Scientist: The target is a winged helix DNA-binding protein from Actinomycetes, possibly just one domain of it. The site is mostly helical, mixing arginines and glutamates with a hydrophobic patch.

The target sequence is: MDDFPSALMVLHRELRGIYAATARRFGLTAQQVELLCLLGGRSPSLGELAAMLGCDKTNITGMVDRLERRELLSRAVDRNDRRVARLSLTAEGKVLSGQLRAAFVEAVAERWGPLDAADIAVVARLATSKSALSEQGDGRQAR

The starting binder is an antibody Fv, with heavy (HC) and light (LC) chains each numbered sequentially: VH: EVTLKESGPALVKPTQTLTLTCTFSGFLLEDAVEGVGWIRQPPGKALEWLANIDDEDDKTYNPSLKNRLTISKDTSKNQVVLTMTNMDPVDTATYYCARILYKSFAVWGQGTMVTVSS VL: DIQMTQSPSSLSASVGDRVTITCLASEDIDNVLAWYQQKPGKAPKLLIYAASYLYSGVPSRFSGSGSGTDYTLTISSLQPEDFATYYCQQYDEDPWTFGGGTKVEIK

In silico complex, binder last:
């Protein structure tokens, strides 16, 4: 791990493994686990959800339909645009999301053990930081 | 209320083919996304998994029995069907169907006893 | 095939006792395990899935724990309705296999 991109690739591979192992325990796919954990109390559109998961809207439609038939998600028509459906967790979906989050926390702790506060702070800072290029596209730096 | 009910013959002669039907009530079989399985239990013995079928018609069979088993579904009748060929007295058991949730058998039928004898 | 070995095969206990049932897998199943309760003449009922998560409607006195090859079902304070046979089942690989069962009897 002599450079940052290589370290990120290793961390990504390990995290993907944790999602896959968690999915196997609960009879889900890794993307379904990620969706159920990420959705929380939100009510995104299909397009917003695809963006949150970093995947194509076409790929997510089938997964959402299966989760809805499984009664873990529900749809409601958006109040401001009746052609848009909003997705939220059902009561059972909320319970499962909580269980998946707990299992994920356990797996992370098992893989990496206790981390000191400095390491946690670095990771947290990188996860929330924005690049200078991103801020330029925001228009604030053009002034 | 989701319920499952097994039906089929109580008595089968050796070498005959057993056909069992699992009927869903209060739930559409086409919405059983994670699928339906069959399990048997000989009198006084442990449970043995037989076969599963999911909503995409993916089928899995116990390898020790797969030459003898066929699982299928008829969504128009809300039914899953298990066929087991070449029955033998050792196949005497209670046969259960169950809805799969979390890759576990979450909702069971009450079972049907099948006796194989001459 | 993954062999599931339960112990004990039977036990006697009193109402209020803490009961522990063990399930040993022949290879690592990574918490891909369920527990069932079966009363005489009845179908099994799912108690626990993913080794440690309670199925809907199951009382909190039931708990599951373990990892790797070693798994445990615990009943923290045995109730009259808990006298039954308990089975573990792995679903990590085909064929899905059950343990031999543990019969919990009234003392």

How do they meet?

Colleague: All structures and outcomes here are model predictions rather than experimental results. The HC mainly faces target R66, R69, R70 and E92, while the LC covers target R24, R25, F26 and Q99.

Scientist: What does Y to S at LC position 53, in CDR-L2, do?

Colleague: The variant ranks lower than the start, which remains the current lead. Tyrosine rests against target F26 and Q99 and hydrogen bonds to the backbone of target A103. Serine hardly reaches that surface, and contacts with target R25 and R70 are lost elsewhere. It is probably too small here.

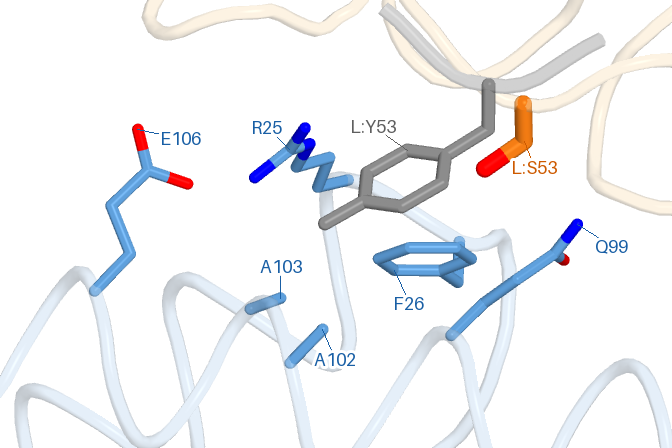
Y to S at LC position 53, old side chain gray and new orange, with target R25, F26, Q99 and A103 in blue. Throughout, dashed lines are the polar contacts of just the one model drawn; only those that persist from model to model count as bonds in the text.

Scientist: And D to N at LC position 92, in CDR-L3?

Colleague: Predicted binding is about the same, so the swap is not kept. Aspartate forms a salt bridge with target R24, whereas neutral asparagine only grazes it. That bridge seems to contribute little.

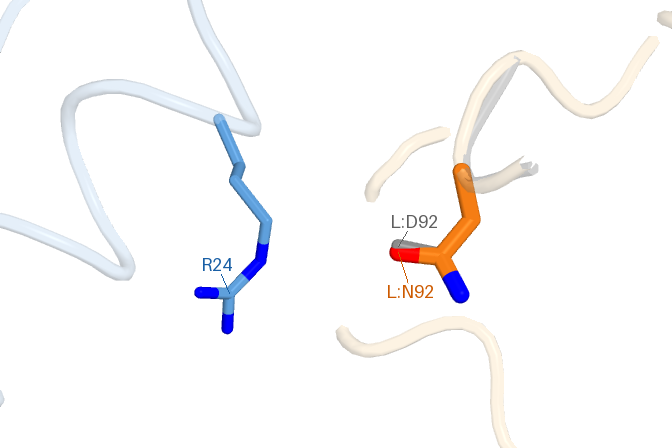
D to N at LC position 92, beside target R24.

Scientist: What about V to W at HC position 33 with K to T at HC position 103?

Colleague: That pair ranks far worse. In the current lead, the CDR-H1 valine lies against target R66 and R69, and the CDR-H3 lysine against target G27. The variant has no reliable placement, so its contacts are unknown. Tryptophan may crowd the interface, but this variant cannot separate the swaps.

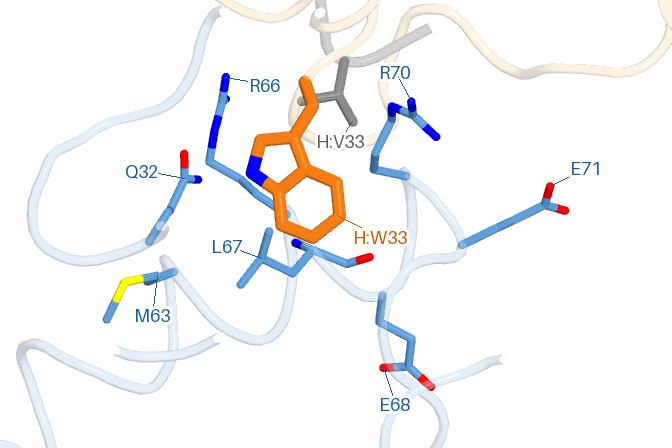
V to W at HC position 33, overlaid on the earlier design's pose, near target M63, R66, L67 and R70.

Scientist: How does Y to W at HC position 102 fare?

Colleague: Computed binding goes down sharply. This CDR-H3 tyrosine hydrogen bonds to target R70 and E92 and leans on target L96. With tryptophan, the binder cannot be placed with confidence. The larger ring may not fit, and it lacks tyrosine's hydroxyl.

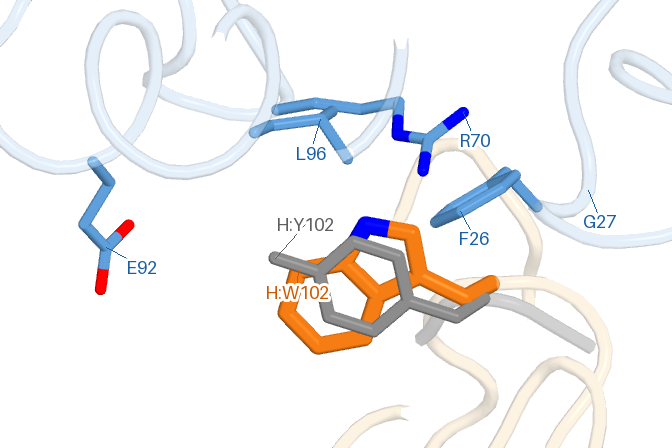
Y to W at HC position 102, with target R70, E92 and L96.

Scientist: Suppose the swap is Y to F at LC position 53?

Colleague: It ranks higher and becomes the current lead. Phenylalanine gives up the hydrogen bond to the target backbone, but stays on target F26 and Q99 and now packs against target A102 and A103. Taken with serine, this suggests that the largely nonpolar patch favors the ring and has no need of the hydroxyl.

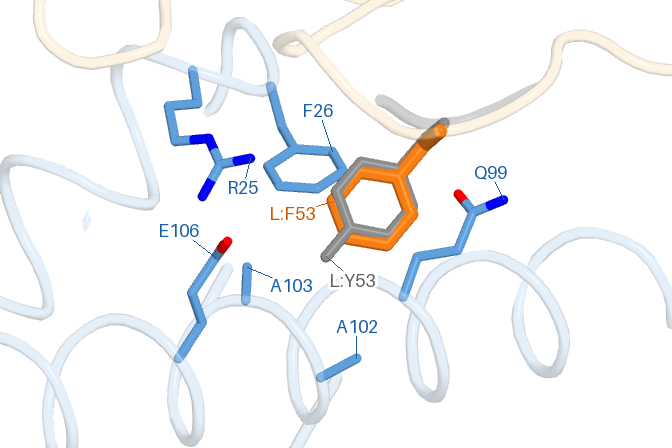
Y to F at LC position 53, among target F26, Q99, A102 and A103.

Scientist: On that background, what comes of L to K at HC position 101?

Colleague: Predicted binding is stronger, and the swap is carried forward. In CDR-H3, leucine lies against target R70, while lysine makes a salt bridge with target E92. HC V33 and E34 gain packing against target R70, although HC Y102 loses its hydrogen bond to it. The new charge pair plausibly outweighs that loss.

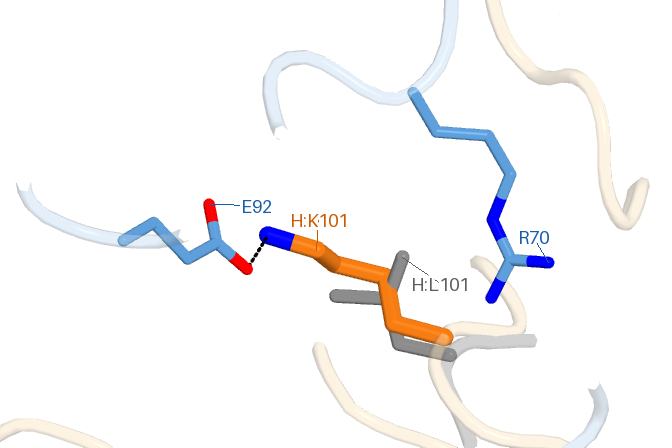
L to K at HC position 101, with target R70 and E92.

Scientist: What happens with D to Y at LC position 30, in CDR-L1?

Colleague: It ranks worse than the current lead. A salt bridge with target R24 gives way to simple packing. LC S52 gains a hydrogen bond to target R25, while LC Y91 stops packing against that arginine. A ring appears to be a poor substitute for negative charge here.

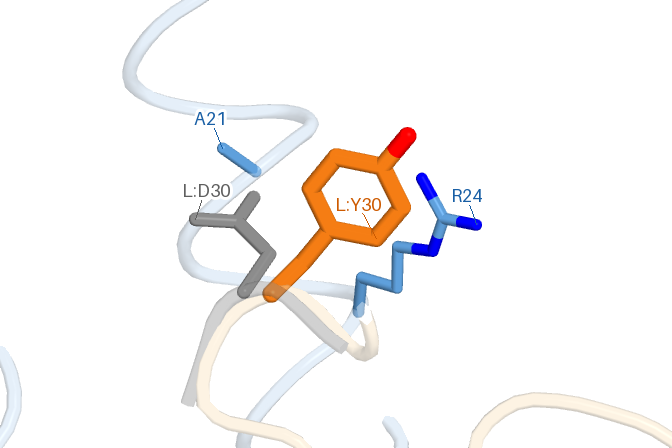
D to Y at LC position 30, near target A21 and R24.

Scientist: And E to G at HC position 34, in CDR-H1?

Colleague: Computed binding goes down, so glutamate stays. It both lies along target R70 and forms a salt bridge with it, whereas glycine makes no lasting contact. Losing that partner for the arginine is the likely cost.

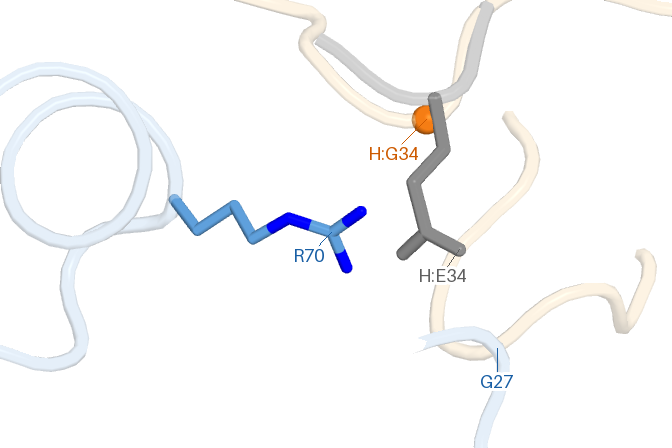
E to G at HC position 34, with target G27 and R70.

Scientist: Where does A to Y at LC position 50 rank?

Colleague: Far lower than the current lead. This CDR-L2 alanine nestles against target R25 and F26, and its backbone hydrogen bonds to that arginine. The tyrosine variant yields no trustworthy pose. Such a close approach probably leaves no room for a ring.

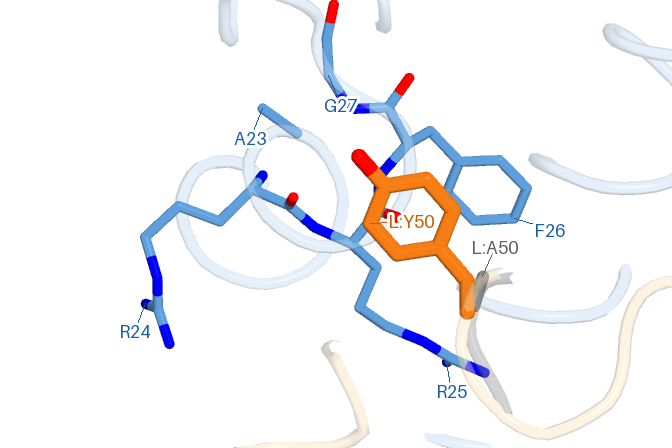
A to Y at LC position 50, overlaid on the earlier design's pose, by target R24, R25 and F26.

Scientist: What about D to G at HC position 31?

Colleague: The ranking hardly moves, and the current lead stands. Either residue at this CDR-H1 position only brushes target R69, so there seems to be little to lose.

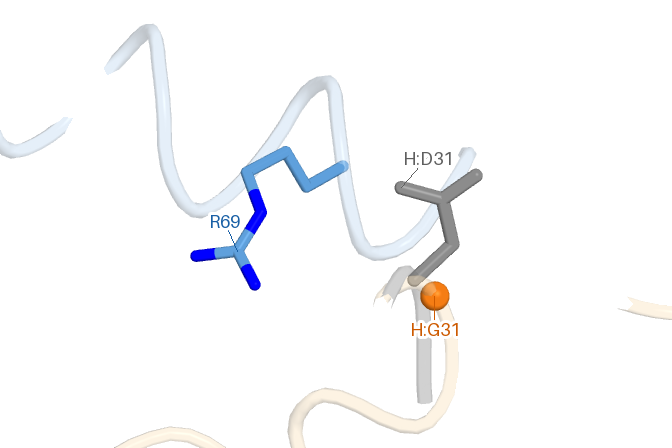
D to G at HC position 31, near target R69.

Scientist: Take N to K at LC position 31 together with V to E at LC position 32. What follows?

Colleague: Computed binding goes up, and both CDR-L1 swaps join the current lead. Asparagine and valine each rest on target R25. Lysine keeps that contact, packs against target E106 and forms salt bridges with target E106 and E110, though it brings positive charge close to target R25. Glutamate lies against target R24 and R25 and makes a salt bridge with the former. Better charge matching probably explains the gain, but neither swap can be credited alone.

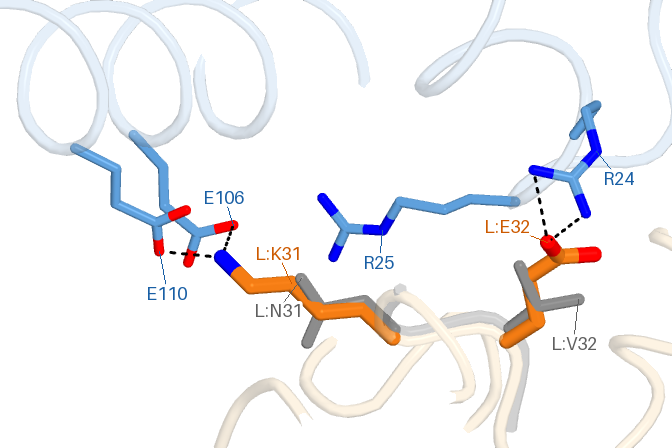
N to K at LC position 31 and V to E at LC position 32, with target R24, R25, E106 and E110.

Scientist: How about K to R at HC position 101 plus A to F at LC position 50?

Colleague: Predicted binding is far weaker, and neither is kept. In the current lead, the lysine pairs with target E92 and the alanine sits against target R25 and F26, but the variant's pose is too uncertain to read. Phenylalanine may crowd the site, as suspected for tyrosine there, though arginine could also contribute.

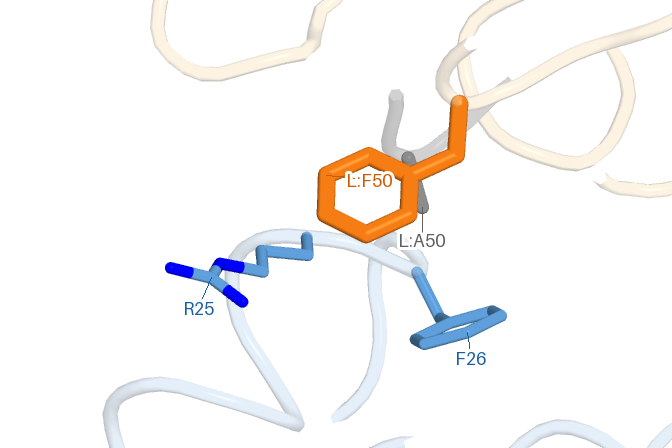
A to F at LC position 50, beside target R25 and F26.

Scientist: And K to T at HC position 103 with Y to F at LC position 49, in the framework?

Colleague: The variant ranks about level, leaving the current lead in place. Lysine touches target G27 and hydrogen bonds to the backbone of target R24, while threonine only skims that stretch. Phenylalanine keeps tyrosine's contact with target F26 and trades a hydrogen bond to target Q99 for packing against target L96. LC K31 also stops packing against target E106.

Each swap may be mild, or they may offset each other. Threonine being tolerated here points to tryptophan at HC position 33 as the likelier problem in the earlier pair.

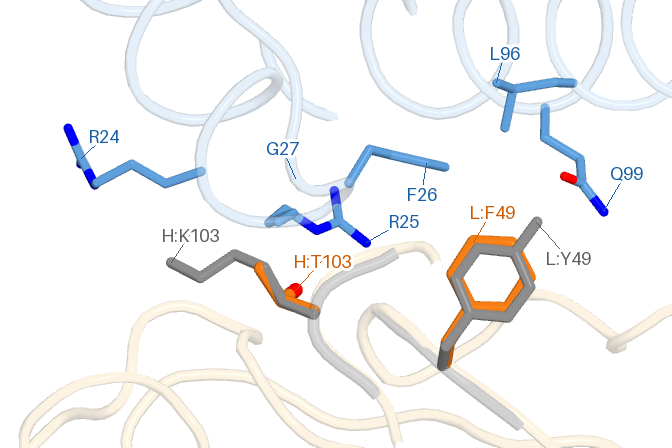
Y to F at LC position 49 and K to T at HC position 103, with target R24, F26, G27, L96 and Q99.

Scientist: What do K to A at LC position 31 and F to L at LC position 53 do together?

Colleague: They rank much worse. Alanine still touches target R25 but loses the salt bridges to target E106 and E110. Leucine holds on to target F26 and Q99 but not A102 and A103. LC Y49 and A50 also lose their packing against target F26. Charge pairing and nonpolar coverage shrink together, so either or both could be responsible.

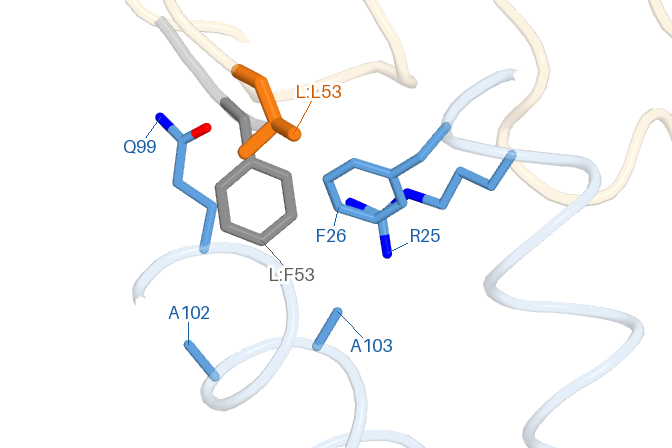
F to L at LC position 53, among target F26, Q99, A102 and A103.

Scientist: What of E to M at LC position 32 with D to S at LC position 92?

Colleague: Computed binding is essentially unchanged, and neither swap is adopted. Methionine packs against target R24 and R25 as glutamate does, without the salt bridge. The aspartate has no stable contact in the current lead, and serine merely grazes target R24. LC S52 gains a hydrogen bond to target R25. Packing may matter more than charge at LC position 32, unless the other changes compensate.

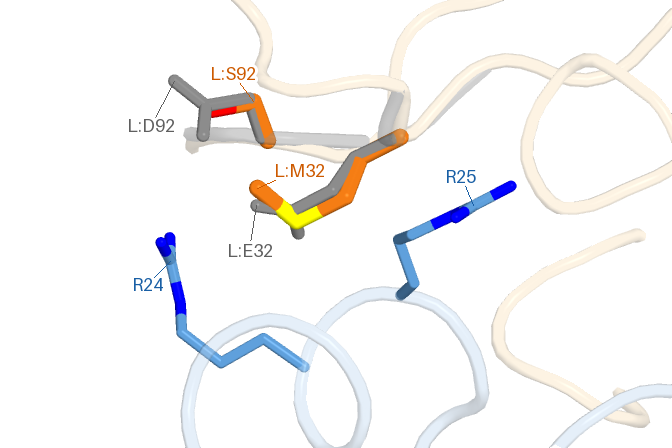
E to M at LC position 32 and D to S at LC position 92, with target R24 and R25.

Scientist: And D to A at LC position 92, alone?

Colleague: It ranks about the same, so aspartate stays. Neither residue holds a steady contact with the target, which fits the tolerance seen with asparagine and serine.

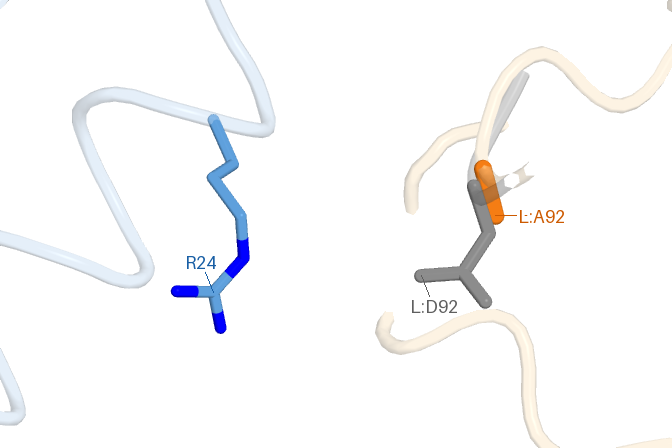
D to A at LC position 92, near target R24.

Scientist: Which design ranks best overall?

Colleague: The one combining Y to F at LC position 53, L to K at HC position 101, N to K at LC position 31 and V to E at LC position 32. It ranks far higher than the start, with a confidently predicted interface.

Its sequence is: VH: EVTLKESGPALVKPTQTLTLTCTFSGFLLEDAVEGVGWIRQPPGKALEWLANIDDEDDKTYNPSLKNRLTISKDTSKNQVVLTMTNMDPVDTATYYCARIKYKSFAVWGQGTMVTVSS VL: DIQMTQSPSSLSASVGDRVTITCLASEDIDKELAWYQQKPGKAPKLLIYAASFLYSGVPSRFSGSGSGTDYTLTISSLQPEDFATYYCQQYDEDPWTFGGGTKVEIK

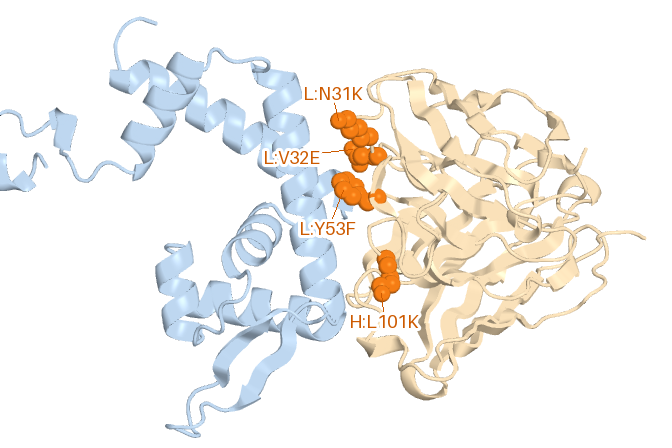
The whole final complex, with the target pale blue, the binder pale orange and side chains that differ from the start as orange spheres.

Scientist: So what does this target want from a binder?

Colleague: The predictions favor charges matched locally. Acids suit LC position 30, facing target R24, and HC position 34, facing target R70. HC D55 and E56 also pair with target R66, though no variant tests them. Lysine suits HC position 101, opposite target E92. LC K31, reaching target E106 and E110, is favored together with LC E32, where methionine also appears acceptable.

They also favor rings of the right size: phenylalanine at LC position 53, over target F26, A102 and A103, and tyrosine rather than tryptophan at HC position 102, by target E92 and L96. LC position 92 and HC position 31 seem tolerant. The predictions argue against shrinking LC F53, removing the acids at LC position 30 or HC position 34, and adding bulk where the proteins sit close, at LC A50 and probably HC V33.